Side chains at the interface of a minibinder and GTP cyclohydrolase 1

The surface of GTP cyclohydrolase 1 covered by this 94-residue helical minibinder was built from helices, strands and adjoining loops. It presented aromatic rings, methionines and valines alongside charged side chains. Nothing was measured in a laboratory: all structures and effects on binding were predicted by a model.

Target sequence: MAGSYRMLLGSLGESPDRQGLLKTPERAAKAMLFFTKGYDQSLEEVLNDAIFDEDHDEMVVVKDIEMFSMCEHHLVPFYGKVSIGYLPTKKILGLSKLARIVEIYSRRLQVQERLTKQIAMAVTKAVQPAGVAVVIEGVHMCMVMRGVQKINSKTVTSTMLGVFRDDPKTREEFLNLVNSN

Starting binder sequence: GLEEIRETAEQLQQAIENGDEDEIRRLLDELRRLLDEDDSDSDIMVLLRAYWFMARQMFENGFSPDDLQYPGGRLLGAVQNPEAAIEAYRRIVQ

The predicted pose of the binder on its target:
Amino acid sequence: MAGSYRMLLGSLGESPDRQGLLKTPERAAKAMLFFTKGYDQSLEEVLNDAIFDEDHDEMVVVKDIEMFSMCEHHLVPFYGKVSIGYLPTKKILGLSKLARIVEIYSRRLQVQERLTKQIAMAVTKAVQPAGVAVVIEGVHMCMVMRGVQKINSKTVTSTMLGVFRDDPKTREEFLNLVNSN
Amino acid sequence: GLEEIRETAEQLQQAIENGDEDEIRRLLDELRRLLDEDDSDSDIMVLLRAYWFMARQMFENGFSPDDLQYPGGRLLGAVQNPEAAIEAYRRIVQ
């Protein structure tokens, strides 16, 4: 692991032999393994007993779930917030488990658009809702560090499934809740 | 501002070197407050927030103070010499 991470540091523009970096390859490798541990986690194991049978007809919204991930293109972080809404049918998901779903997919080498879709699909698989909406606001180190003039420092992606895609009123209600401060 | 962030980052690195987990927690919380007060999306602030976030995630997941020297050192280095840190990362994305 440390040898592979020494090569990665070279790709990131750091000299592995710089005196201040003598222990960095091992520490950086350990950090990278942690931030990619989502590949080793099973959705089914994380969800286990956190799915409840409820006769529930109201939208569930959890906003501003913290997200920290690694960009697959440059191997540098991007971070931000994930907001999730779903319209239950027979099952609801424990609120802490929504954060766990975000964590599983964020702790991978990622593209923000794919991360957004994967979270939406995972919620769909977990509770078979009438629809799911996921919005991510991300700040990307690689885009900011390019030194180009930017119109917008945040990248916003969304995935709308089921009633959130098909019914504008449902989608508007979700977006109003997410955008309300 | 940035001066307070620098002072807190210096204290955090000292706490990491001392292995003082209670002080590490306090300083990570203080640093969050300082980073949240600054609304700017300047290049240096993005870099500082990324390393703070990395350090907090590792600390909350049981990493030792020795392991935290990586994100802690990167954070401190960036605040001490922002232009050099930004330039190094610009090379990565070129």

The starting binder was the first running best. Trial 1 changed its loop residue Asp41 to Asn. The aspartate had rested against the target's Ser153 and hydrogen-bonded to it. Computed binding was essentially unaltered, and the replacement was not kept. Asn41 made a backbone hydrogen bond with the target's Asn152 instead, so one polar contact may have substituted for another.

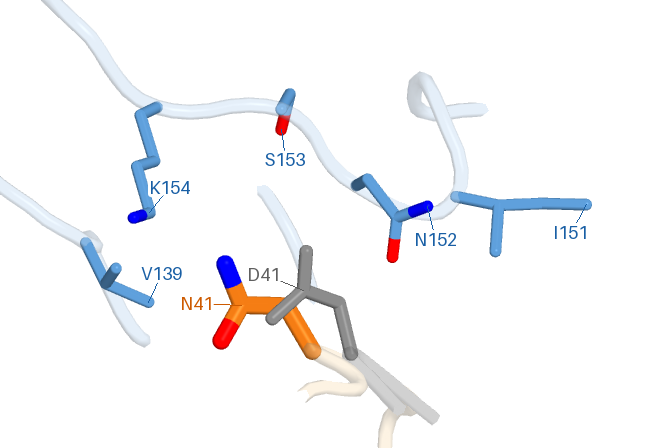
Asp41 to Asn, with the old side chain gray, the new one orange, and target residues including Asn152 and Ser153 blue. These views use one predicted model apiece and draw its polar contacts as dashes; the text follows the consensus of the predictions, so the two can differ.

Trial 2 changed Asp41 to Val, again removing the partner of the target's Ser153. The binder was predicted to hold on about as tightly as the running best, which stayed in place. Val41 leaned on the target's Asn152, suggesting that this loop position did not require a charge.

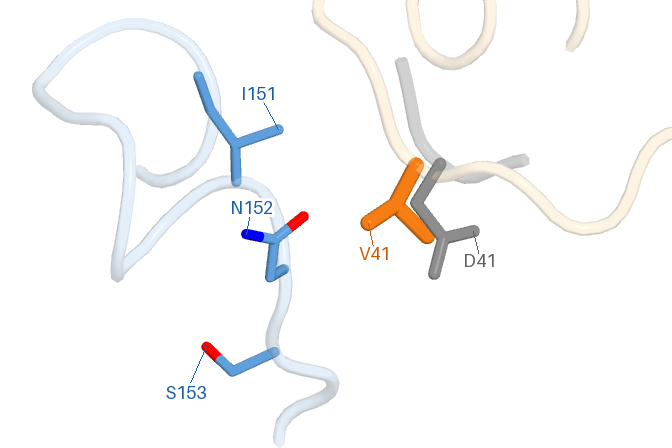
Asp41 to Val, beside the target's Ile151, Asn152 and Ser153.

Trial 3 changed Met54 to Phe in helix 3, where the methionine had nestled against the target's Phe35 and Phe68. In the model this strongly disfavored binding, and it was discarded. The binder could not be placed reliably, leaving no contacts to interpret. A rigid ring may not have fitted where a flexible chain could bend around the target's aromatics.

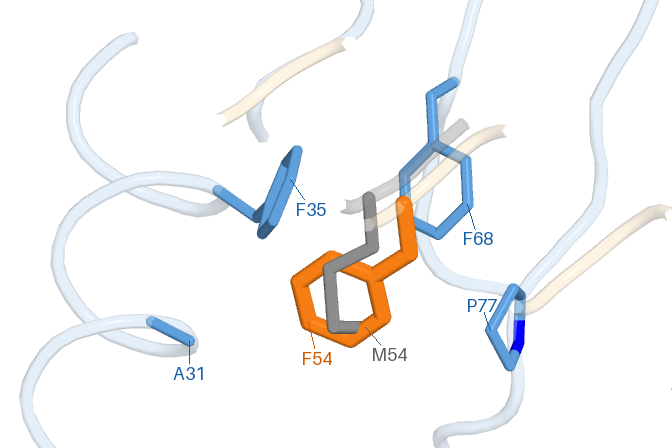
Met54 to Phe, among the target's Ala31, Phe35, Phe68 and Pro77.

Trial 4 combined Asp43 to Glu with Ala50 to Leu, both in helix 3. Asp43 had touched the target's Val144 and Met145, and Ala50 its Tyr79 and Met141. The predicted change in binding was a large decrease, and neither was kept. No trustworthy complex emerged. Leucine might have crowded a close approach to the target, but the replacements were not tested separately.

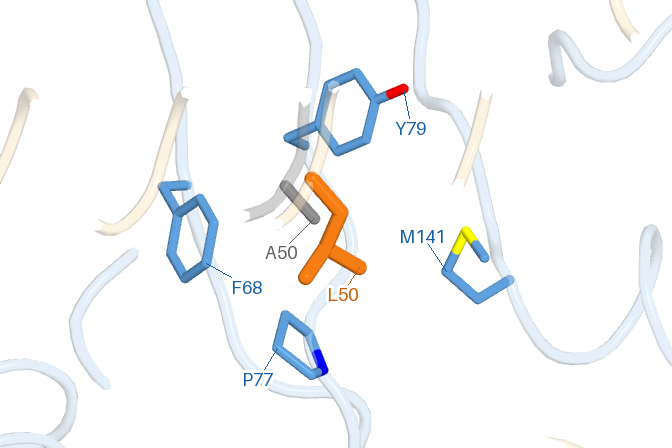
Ala50 to Leu, with the target's Phe68, Pro77, Tyr79 and Met141.

Trial 5 paired Phe63 to Pro with Arg74 to Tyr. Phe63, in a loop, had lain against the target's Lys30 and Phe34, while Arg74 in helix 4 had no lasting target contact. With both present, the binder's hold was expected to loosen greatly, and the pair was dropped. The bound arrangement was uncertain. Losing the ring or stiffening the loop could have been responsible, as could the new tyrosine.

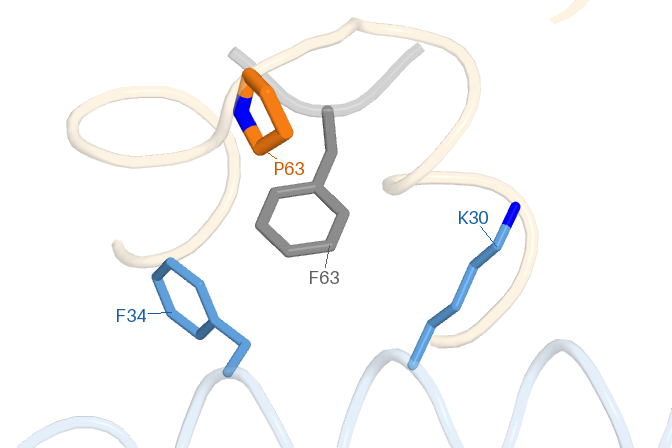
Phe63 to Pro, next to the target's Lys30 and Phe34.

Trial 6 changed Leu47 to Pro and Arg56 to Tyr in helix 3. Leu47 had contacted the target's Met141 and Met145, and Arg56 had formed a salt bridge with its Glu66. Binding was computed to be about the same, so the running best stood. Pro47 still met both methionines, Tyr56 found no steady partner, and the binder's Tyr51 reached the target's Met141. That new packing may have offset the lost salt bridge and proline's usual cost in a helix.

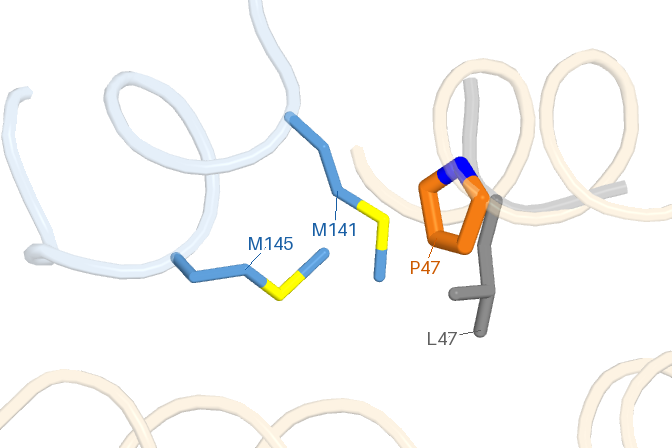
Leu47 to Pro, with the target's Met141 and Met145.

Trial 7 changed Leu47 to Ile, at the same contact with the target's Met141 and Met145. Afterward the modelled binder held on more tightly, and it became the running best. Ile47 only grazed Met141, while the binder's Arg74 gained contact with the target's Glu14 and its Tyr70 left the target's Arg27. A small shift in seating was possible, but the local contacts did not explain the gain.

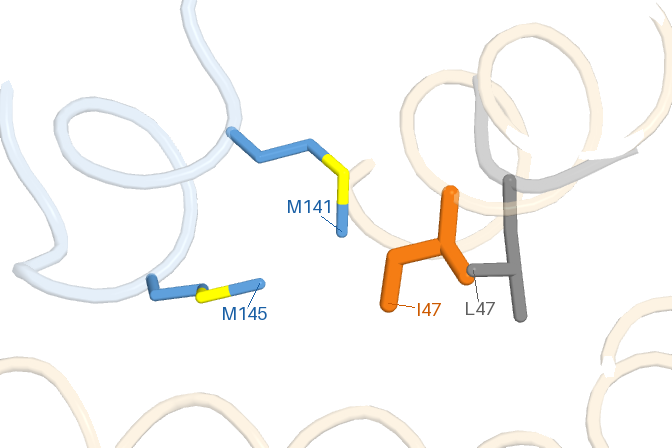
Leu47 to Ile, with the target's Met141 and Met145.

Trial 8 changed Met54 to Asp, at the position facing the target's Phe35 and Phe68. Applied to the running best, this was predicted to disfavor binding heavily, and it was rejected. No dependable placement was found. Burying a carboxylate against aromatic rings would strip away its water without supplying a partner, a likely source of the penalty.

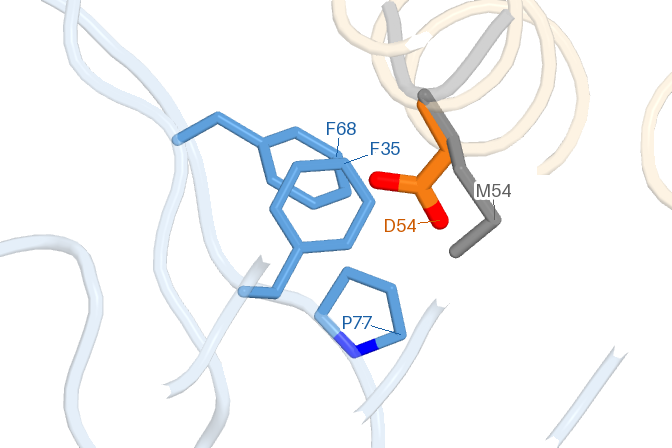
Met54 to Asp, laid onto the earlier design's pose, with the target's Phe35, Phe68 and Pro77.

Trial 9 joined Ala50 to Ser with Asp66 to Ile. Ala50 had sat against the target's Pro77, Tyr79 and Met141, and Asp66 in helix 4 had held its Arg27 through a salt bridge and a backbone hydrogen bond. The calculation showed a decrease in binding, and both were left behind. The binder adopted a different pose, with Ser50 hydrogen-bonded to the target's Asp166 and Ile66 lacking a stable partner. Either added polarity in a nonpolar patch or the lost charge pair could have unsettled the original arrangement.

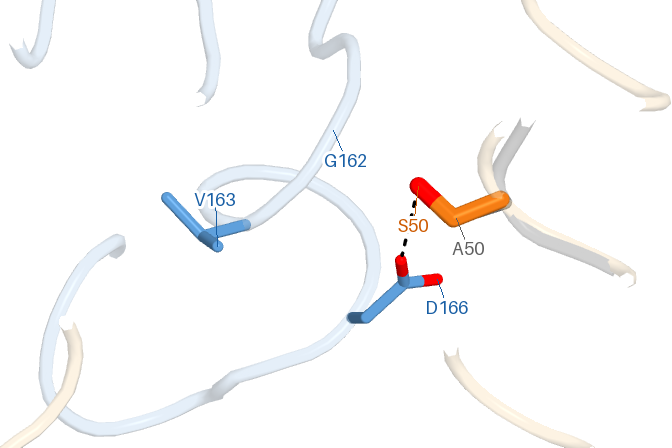
Ala50 to Ser, with the old binder laid onto the new pose, near the target's Gly162, Val163 and Asp166.

Trial 10 combined Asp41 to Asn with Tyr89 to Val. Asp41 had by now only brushed the target from Lys150 to Ser153, while Tyr89 in helix 5 had pressed on its Leu12, Met141 and Met145. Given both replacements, the hold was predicted to tighten greatly, and both joined Ile47 in the running best. Asn41 contacted the target's Val139, and Val89 its Met141. Because Asn41 alone had changed little, a better fit of the compact valine was plausible, but that earlier test used another background and Val89 was never isolated.

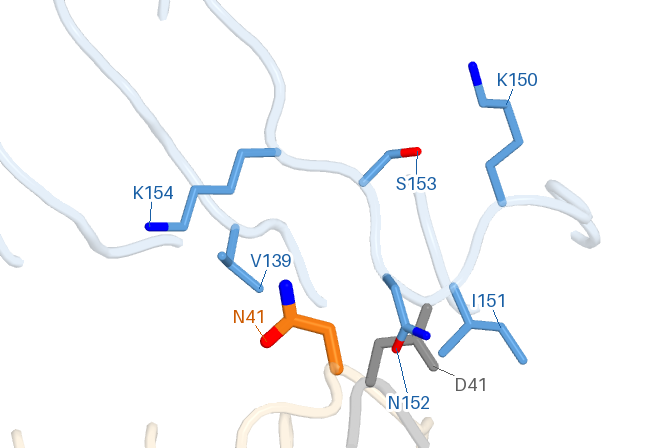
Asp41 to Asn, with the target's Val139 and the stretch from Lys150 to Lys154.

Trial 11 changed Gln69 to Arg in helix 4, where the glutamine had lain along the target's Arg27. Computed binding stayed about level, and the glutamine was retained. Arg69 still touched Arg27 but brought a like charge close to it. Surrounding water may have softened the repulsion.

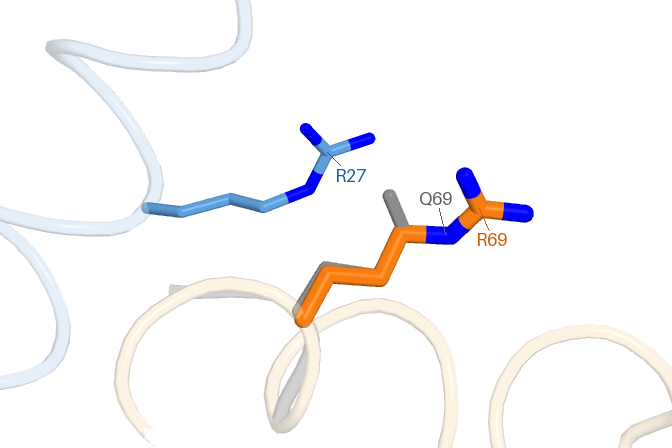
Gln69 to Arg, beside the target's Arg27.

Trial 12 changed Asn61 to Tyr in helix 3. The asparagine had rested on the target's Phe34. The variant was predicted to hold on more loosely than the running best and was set aside. Tyr61 kept that contact, reached the target's Arg107 and hydrogen-bonded to its Glu103, while the binder's Ala50 lost touch with the target's Tyr79. The larger ring may have displaced the helix enough to outweigh its added contacts.

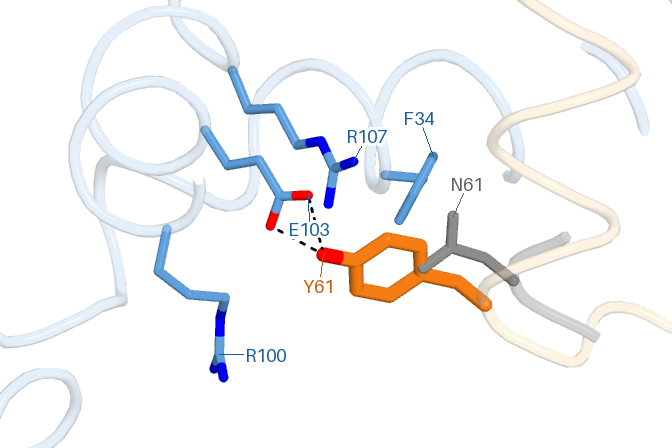
Asn61 to Tyr, among the target's Phe34, Arg100, Glu103 and Arg107.

Trial 13 paired Arg56 to Tyr with Val93 to His. Arg56 had made its salt bridge to the target's Glu66, and Val93 in helix 5 had fitted against the target's His74, Cys142 and Met145. The pair strongly disfavored modelled binding and was not adopted. Tyr56 had no persistent contact, and His93 retained only Met145. Since Tyr56 had been tolerated in trial 6, the bulkier, more polar histidine was the likelier cause, although neither was tried alone.

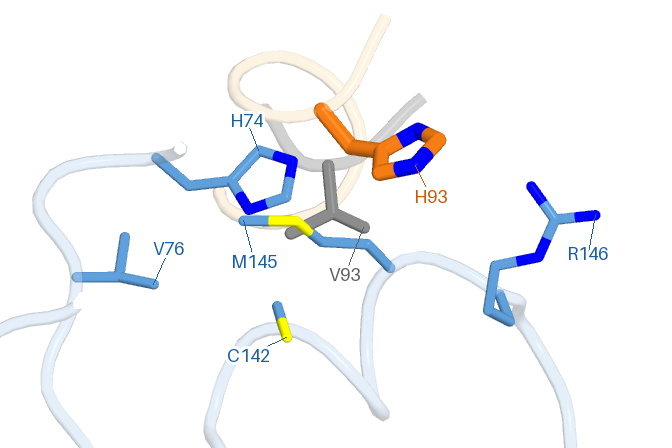
Val93 to His, with the target's His74, Val76, Cys142, Met145 and Arg146.

Trial 14 changed Asp43 to Pro near the start of helix 3, where the aspartate had met the target's Val144 and Met145. The predicted effect was an increase in binding, and Pro43 entered the running best. It kept the same partners, and among other shifts the binder's Arg90 gained a hydrogen bond to the backbone of the target's Met145. Proline often suits the first turn of a helix, and its nonpolar ring probably matched this patch better than a carboxylate.

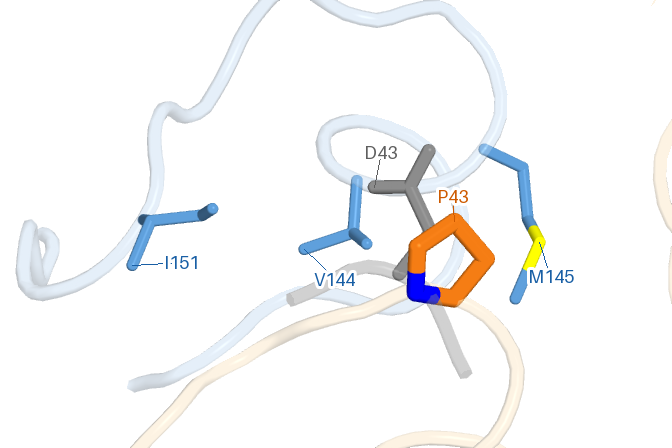
Asp43 to Pro, near the target's Val144, Met145 and Ile151.

Trial 15 changed Ile92 to Leu in helix 5. The isoleucine had just skimmed the target's Gly10, Ser11, His74 and Val76. With leucine present, the hold was expected to stay much the same, and Ile92 remained. Leu92 settled on the target's Ser11, apparently too peripheral a contact to matter much.

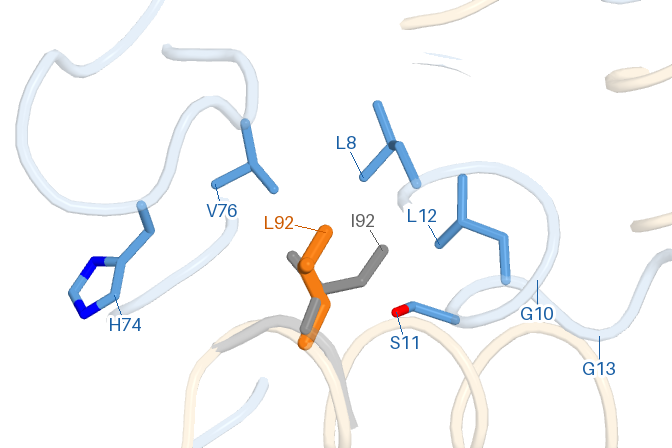
Ile92 to Leu, with target residues including Gly10, Ser11, His74 and Val76.

Trial 16 changed Tyr70 to Phe in helix 4, where the ring had covered the target's Leu12, Arg27, Ala28 and Ala31. Binding was computed as roughly unchanged, and the tyrosine stayed. Phe70 preserved these contacts except for Leu12, suggesting that the hydroxyl contributed little.

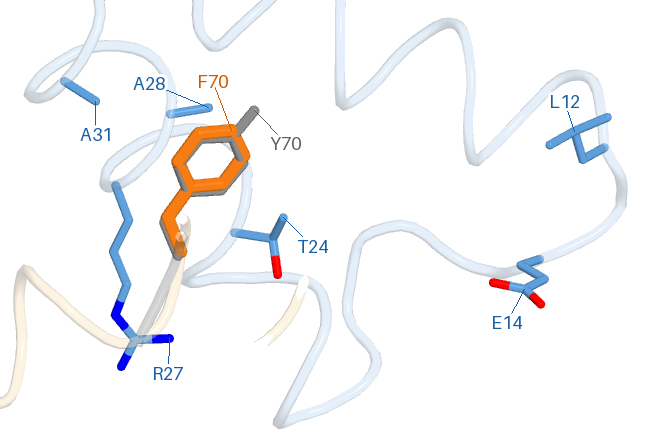
Tyr70 to Phe, with target residues including Leu12, Arg27, Ala28 and Ala31.

Trial 17 combined Asn61 to Asp with Ile86 to Ser. Asn61 had touched the target's Phe34, and Ile86 in helix 5 had scarcely reached its Met145. In the prediction this binder held on more loosely than the running best, and it was dropped. Asp61 kept Phe34 and added a salt bridge to the target's Lys37, while Ser86 remained marginal. These contacts did not account for the loss, though serine may have weakened the binder's own helix.

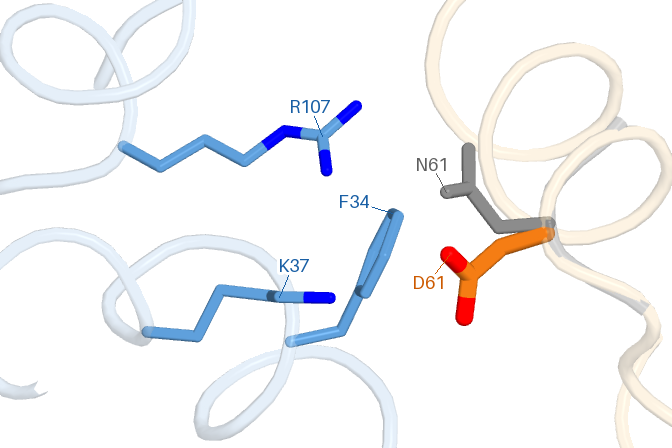
Asn61 to Asp, beside the target's Phe34, Lys37 and Arg107.

Trial 18 changed Gln69 to Trp and Val89 to Glu. Gln69 had contacted the target's Arg27, and Val89 its Met141 and Met145. Together they were predicted to disfavor binding sharply, and neither was kept. Both new side chains had the same partners as before. A charge against the methionines was a plausible cause, but the bulky tryptophan could not be excluded.

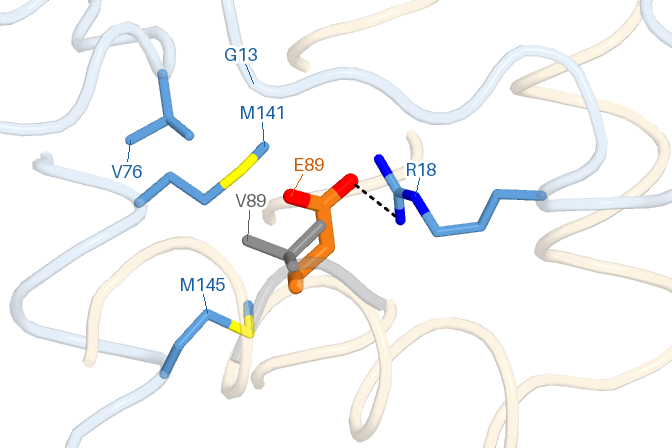
Val89 to Glu, with target residues including Val76, Met141 and Met145.

The overall best was the design from trial 14, carrying Asp41 to Asn, Asp43 to Pro, Leu47 to Ile and Tyr89 to Val. Its predicted binding was far better than that of the start, and its interface was modelled with confidence.

Final binder sequence: GLEEIRETAEQLQQAIENGDEDEIRRLLDELRRLLDEDDSNSPIMVILRAYWFMARQMFENGFSPDDLQYPGGRLLGAVQNPEAAIEAVRRIVQ

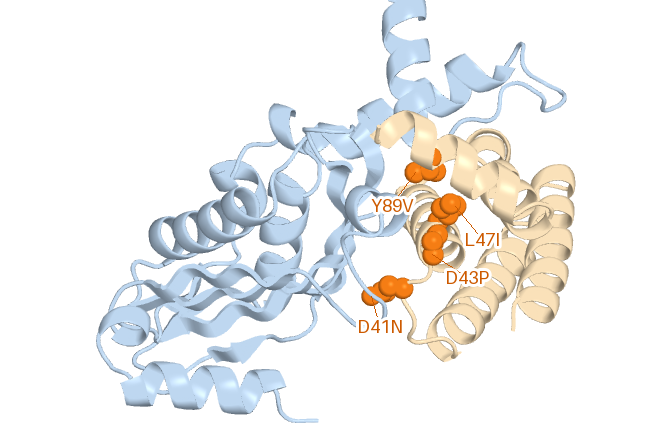
The whole final complex, with the target pale blue, the binder pale orange, and side chains that differ from the start as orange spheres.

Against the target's Met141, Val144 and Met145 and their neighbors, the predictions favored compact nonpolar side chains: the binder's Pro43, Val46, Ile47, Val89 and Val93. Against the target's aromatic Phe34, Phe35, Phe68 and Tyr79, they favored designs that kept a small Ala50, a flexible Met54, a modest, neutral Asn61 and the rings of Phe53 and Phe63. Val46 and Phe53 were never varied, so their roles rested on contacts alone.

Around this core, the favored design paired its Arg32 and Arg56 with the target's Glu66, its Asp66 and Asp67 with the target's Arg27 and Lys30 respectively, and its Arg74 with the target's Glu14. Binder positions 41, 69, 70 and 92 tolerated the single replacements tried. The predictions argued most directly against phenylalanine or aspartate at 54 and tyrosine at 61. Less certainly, because the evidence came from paired replacements, they favored avoiding extra bulk or polarity at 50 and 93, proline at 63, loss of the acid at 66, and a negative charge at 89.